Engineer: The target is a bacterial HD domain-containing protein.

Target sequence: MNPEEIIDTFYAGSPALRALLLTHSSLVADKARQAAIRSGLDADLRFIHEAAMLHDIGIIHTNAPGILCEGAEPYIRHGVIGRDMLDSLGLHAHALVCERHTGSGLTAEDIISRNLPLPHRDLCPISIEEKAICYADKFFSKSGDPTKEKTLEQVRAEMARFGEMSLARFDAMHSIFGN

Starting minibinder: SLEASLRRMSKEDLEELYEALSSDDDDANDPDVDLLIAWYFYSNGLGAEIPSSAPSVEEIREAAERVLREMR

Analyst: All structures and binding effects here are computed estimates, untested by experiment.

Engineer: What happens when the binder's Ala20 goes to Gly?

Analyst: Predicted binding is about the same, so Ala stays. In helix 2, Ala20 only grazes the target's Arg161. Gly makes a backbone hydrogen bond to that arginine, with no net benefit.

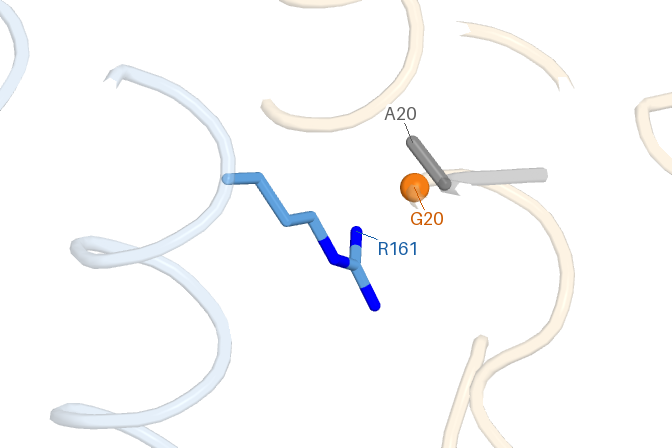
Ala20 to Gly beside Arg161, with the old side chain gray, the new one orange and target residues blue. The close-ups each come from a single predicted structure, whose polar contacts are dashed; the text goes by what most predictions agree on, which may be fewer bonds.

Engineer: And Ser43 to Glu together with Ser52 to Asp?

Analyst: The modelled interaction gets much weaker, and both are dropped. Loop residue Ser43 rests against the target's Arg114 and shares a backbone hydrogen bond with it, while Ser52 bonds to the target's Asn63. The variant has no reliable pose, and either new negative charge could be responsible.

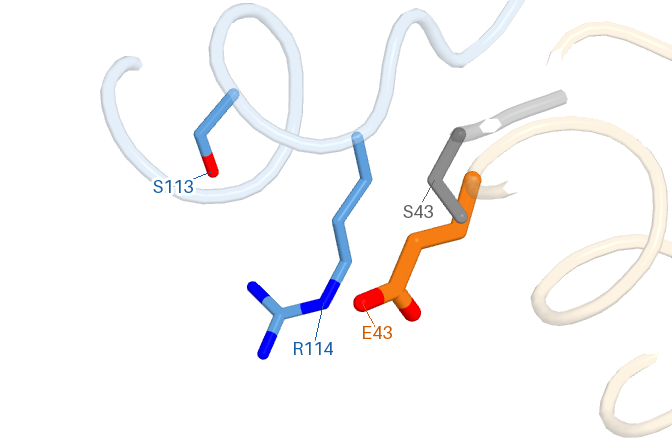
Ser43 to Glu near the target's Ser113 and Arg114.

Engineer: How does Tyr42 to Lys fare?

Analyst: It is predicted to bind far worse, so Tyr stays. From helix 3, the ring lies against the target's Leu116 and Pro117. With Lys, the binder cannot be placed with confidence. A flexible, charged chain is probably a poor cover for that nonpolar patch.

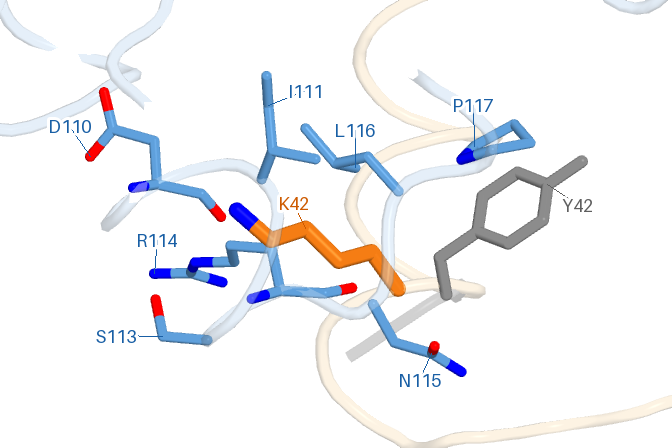
Tyr42 to Lys, laid onto the earlier pose, near the target's Arg114, Leu116 and Pro117.

Engineer: What about Ser43 to Thr on its own?

Analyst: Computed binding goes down, and Ser remains. Thr keeps the backbone bond to the target's Arg114 and adds another hydrogen bond, but the packing against it is lost. A branched side chain may fit awkwardly so near the target's backbone.

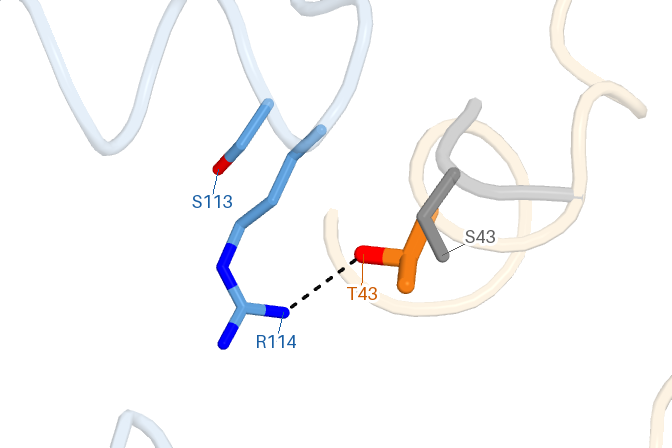
Ser43 to Thr beside the target's Ser113 and Arg114.

Engineer: What does Asp34 to Met do?

Analyst: Predicted binding is stronger, and this becomes the working design. In helix 3, Asp34 hardly reaches the target's Asn63 and Ala64, whereas Met settles against Ala64. That nonpolar contact seems to outweigh the hydrogen bonds lost at the binder's Asp27, Trp39 and Ser52.

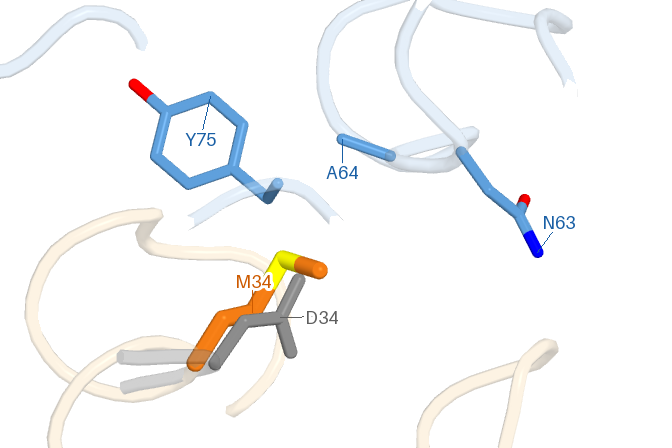
Asp34 to Met near the target's Asn63, Ala64 and Tyr75.

Engineer: And Ser1 to Gly?

Analyst: Computed binding is essentially unchanged, and the mutation is not kept. Neither residue makes lasting contact with the target from this end of the chain.

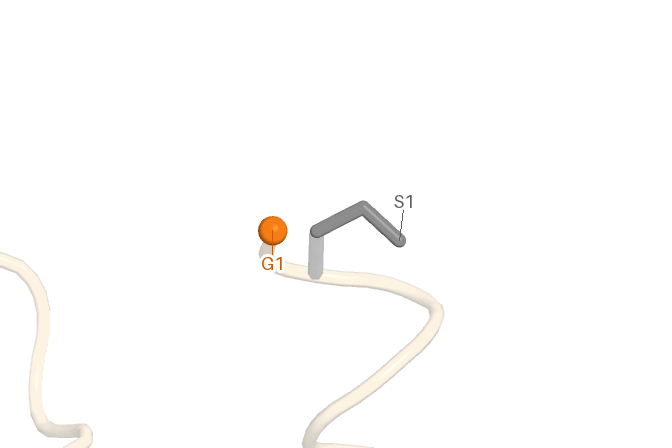
Ser1 to Gly, with no target residue close enough to draw.

Engineer: What comes of Tyr42 to Ser?

Analyst: Predicted binding is much weaker, so the working design keeps Tyr. Ser still touches the target's Leu116 but loses Pro117, and is probably too small to span both. A new hydrogen bond from the binder's Asp30 to the target's Ser143 does not compensate.

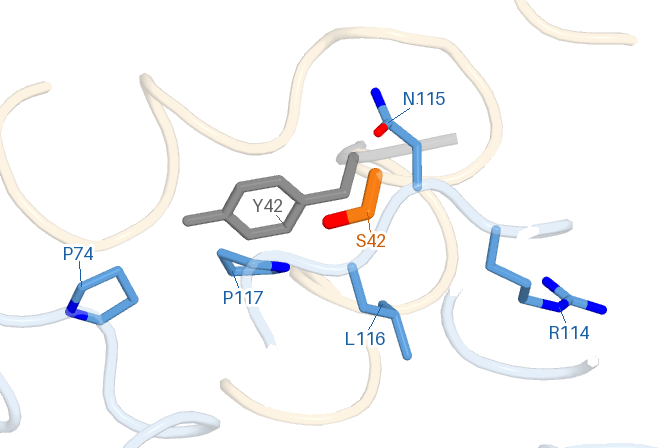
Tyr42 to Ser beside the target's Leu116 and Pro117.

Engineer: How about Asp27 to Tyr?

Analyst: The modelled interaction holds about level, and Asp stays. This loop residue goes from brushing the target's Ser143 to lying against Glu158. The binder's Trp39 regains its backbone bond to Arg114, but Asp26 loses its salt bridge to Arg161, so the changes may cancel.

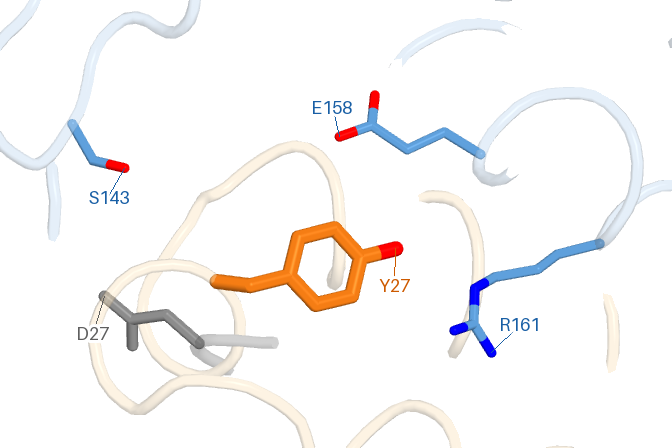
Asp27 to Tyr among the target's Ser143, Glu158 and Arg161.

Engineer: What happens with Tyr40 to Val?

Analyst: Computed binding falls sharply, and Val is rejected. Tyr40, in helix 3, only skims the target's Arg114 and Arg161, and Val has no steady contact. The binder's Asp26 loses its salt bridge to Arg161, while Asp30 gains a bond to Ser143. These contacts don't explain so large a drop. Perhaps Tyr supports the binder's fold, or Val suits the helix poorly.

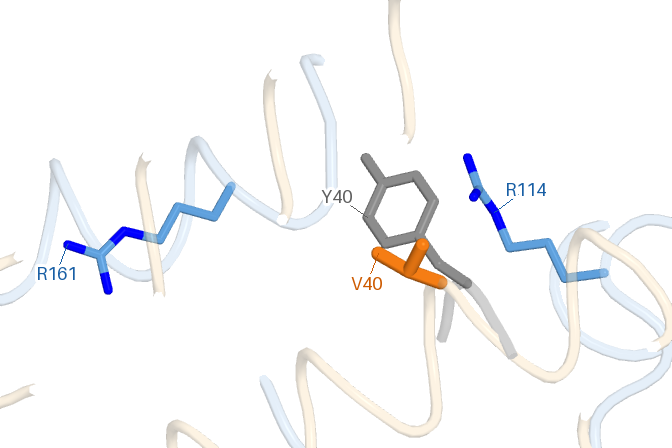
Tyr40 to Val near the target's Arg114 and Arg161.

Engineer: And Asp32 to Met?

Analyst: The modelled interaction gets much stronger, giving a new working design. In helix 3, Asp32 forms a salt bridge with the target's Lys150 but sits near the like charge of Glu158. Met instead nestles against Glu158, Met159 and Phe162, probably relieving repulsion while covering nonpolar surface. The binder's Asp30 takes over the Lys150 bridge, and Asp27 and Tyr42 gain hydrogen bonds, although Pro31 and Leu35 each give up some packing.

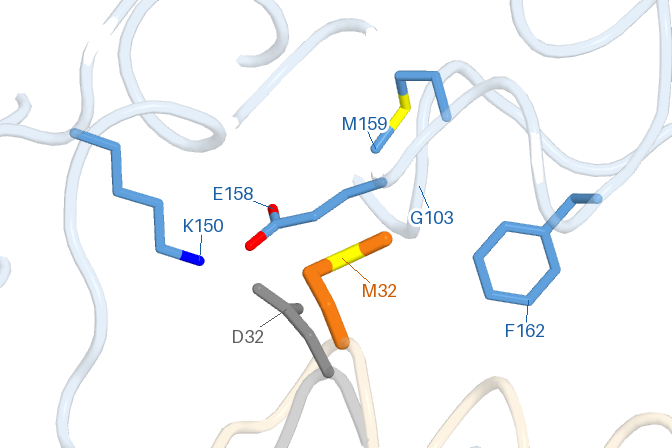
Asp32 to Met among the target's Lys150, Glu158, Met159 and Phe162.

Engineer: What about Ser43 to Ala along with Pro55 to Phe?

Analyst: The pair is predicted to bind better, and both enter the working design. Ala keeps the packing and backbone bond with the target's Arg114, so the hydroxyl looks dispensable. Loop position 55 has no steady target contact as Pro or Phe. Elsewhere, the binder's Asp27 and Tyr42 lose their new hydrogen bonds, and Trp39 slips off the target's Leu106. The contacts don't account for the gain, and neither mutation can be credited alone.

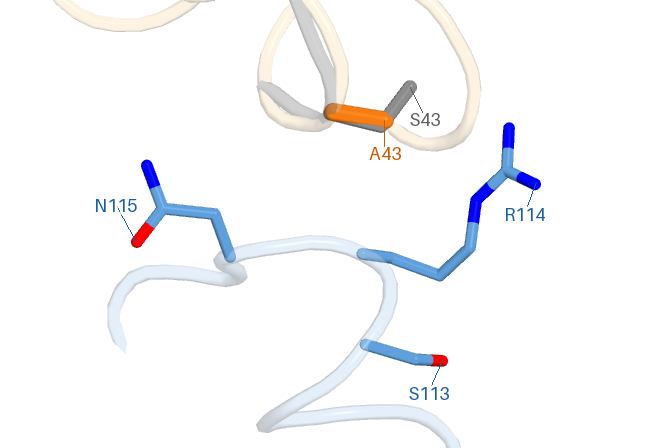
Ser43 to Ala beside the target's Ser113, Arg114 and Asn115.

Engineer: How do Tyr40 to Asp and Tyr42 to Thr do together?

Analyst: Predicted binding is far weaker, and neither is kept. The rings that lay near the target's Arg114 and Arg161 and against Leu116 and Pro117 are gone, and no dependable pose emerges. Replacing either tyrosine was costly in earlier trials, so both mutations may contribute.

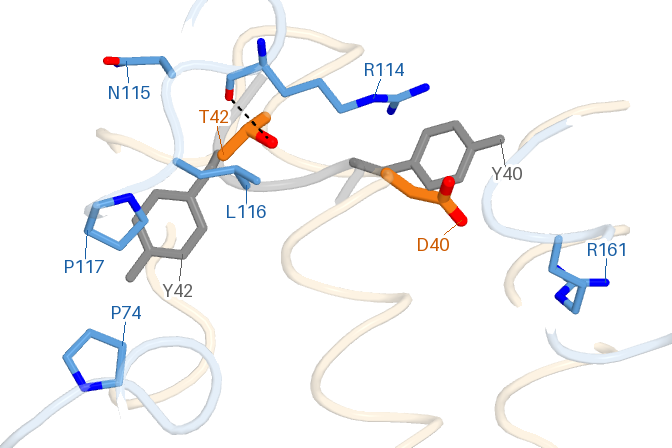
Tyr40 to Asp and Tyr42 to Thr near the target's Arg114, Leu116, Pro117 and Arg161.

Engineer: What does Pro51 to Glu do?

Analyst: Computed binding goes down, so Pro stays. Pro51 lightly touches the target's Asn63, while Glu leans on Pro74. The binder's Ser23 and Asp27 gain hydrogen bonds, and Ala20 loses one to Arg161. That leaves the decline unexplained, though proline's rigidity may help shape this loop.

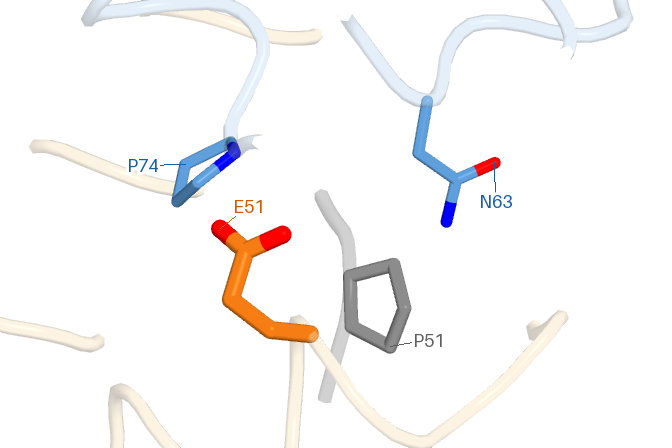
Pro51 to Glu near the target's Asn63 and Pro74.

Engineer: And Met34 to Ala?

Analyst: The modelled interaction gets weaker, and Met is retained. In the working design it lies against the target's Ala64 and Tyr75. Ala holds neither contact, and the binder's Met32 also comes away from the target's Met159, while Asp27 and Asp30 gain hydrogen bonds. Position 34 seems to need reach as well as nonpolar character.

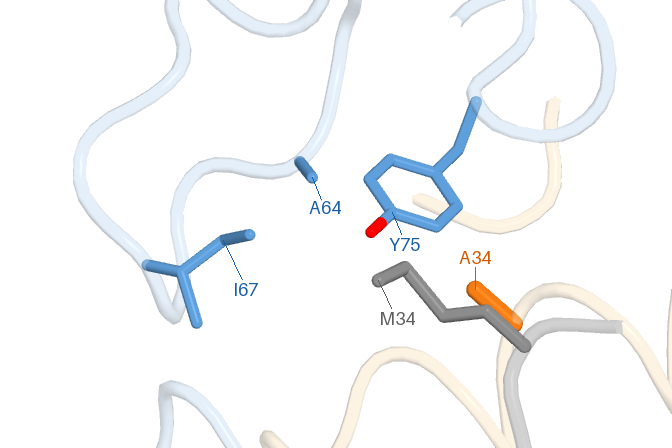
Met34 to Ala near the target's Ala64, Ile67 and Tyr75.

Engineer: What about Tyr42 to Gln?

Analyst: It is predicted to bind much worse, so Tyr stays. Gln still touches the target's Leu116 and Pro117, and the binder's Asp27 and Asp30 gain bonds to Ser143. Reaching the patch is apparently not enough. A broad aromatic face probably covers it better than any of the polar replacements tried.

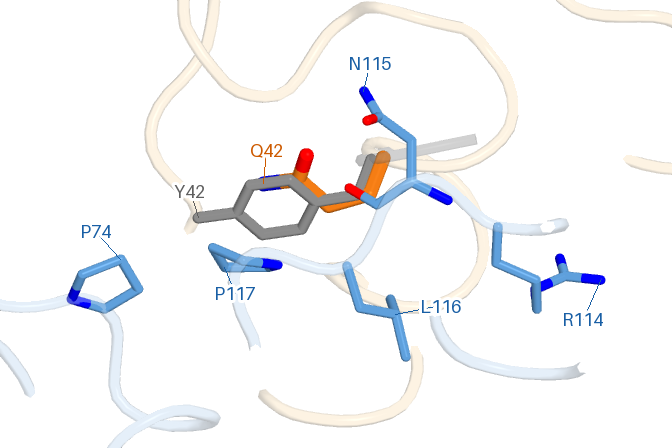
Tyr42 to Gln beside the target's Leu116 and Pro117.

Engineer: Which design is best overall?

Analyst: The one carrying Asp32 to Met, Asp34 to Met, Ser43 to Ala and Pro55 to Phe. Its predicted binding is far stronger than the starting design's, and its interface is modelled with confidence.

Final sequence: SLEASLRRMSKEDLEELYEALSSDDDDANDPMVMLLIAWYFYANGLGAEIPSSAFSVEEIREAAERVLREMR

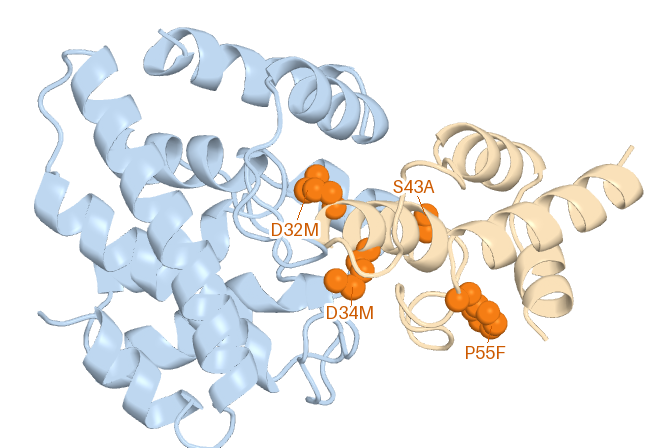
The final complex, with the target pale blue, the binder pale orange and side chains that differ from the start as orange spheres.

Engineer: So what does this target want from a binder?

Analyst: The predictions favor a largely nonpolar face on the binder's helix 3. They want a long, uncharged side chain such as Met at position 32, against the target's Glu158, Met159 and Phe162, and another at 34, against Ala64 and Tyr75. The binder's Leu35, Leu36 and Trp39 all meet the target's Phe162, and Pro31 meets Tyr75, though no trial varies them. Tyr is preferred at 42, over the target's Leu116 and Pro117, and a small, unbranched residue at 43, where the backbone bonds to Arg114.

They also favor keeping the binder's Tyr40 and Pro51, despite their light contacts. The things to avoid are Asp at 32 or 34, a short side chain at 34, polar substitutes for Tyr42, and trading packing for extra hydrogen bonds around the edge.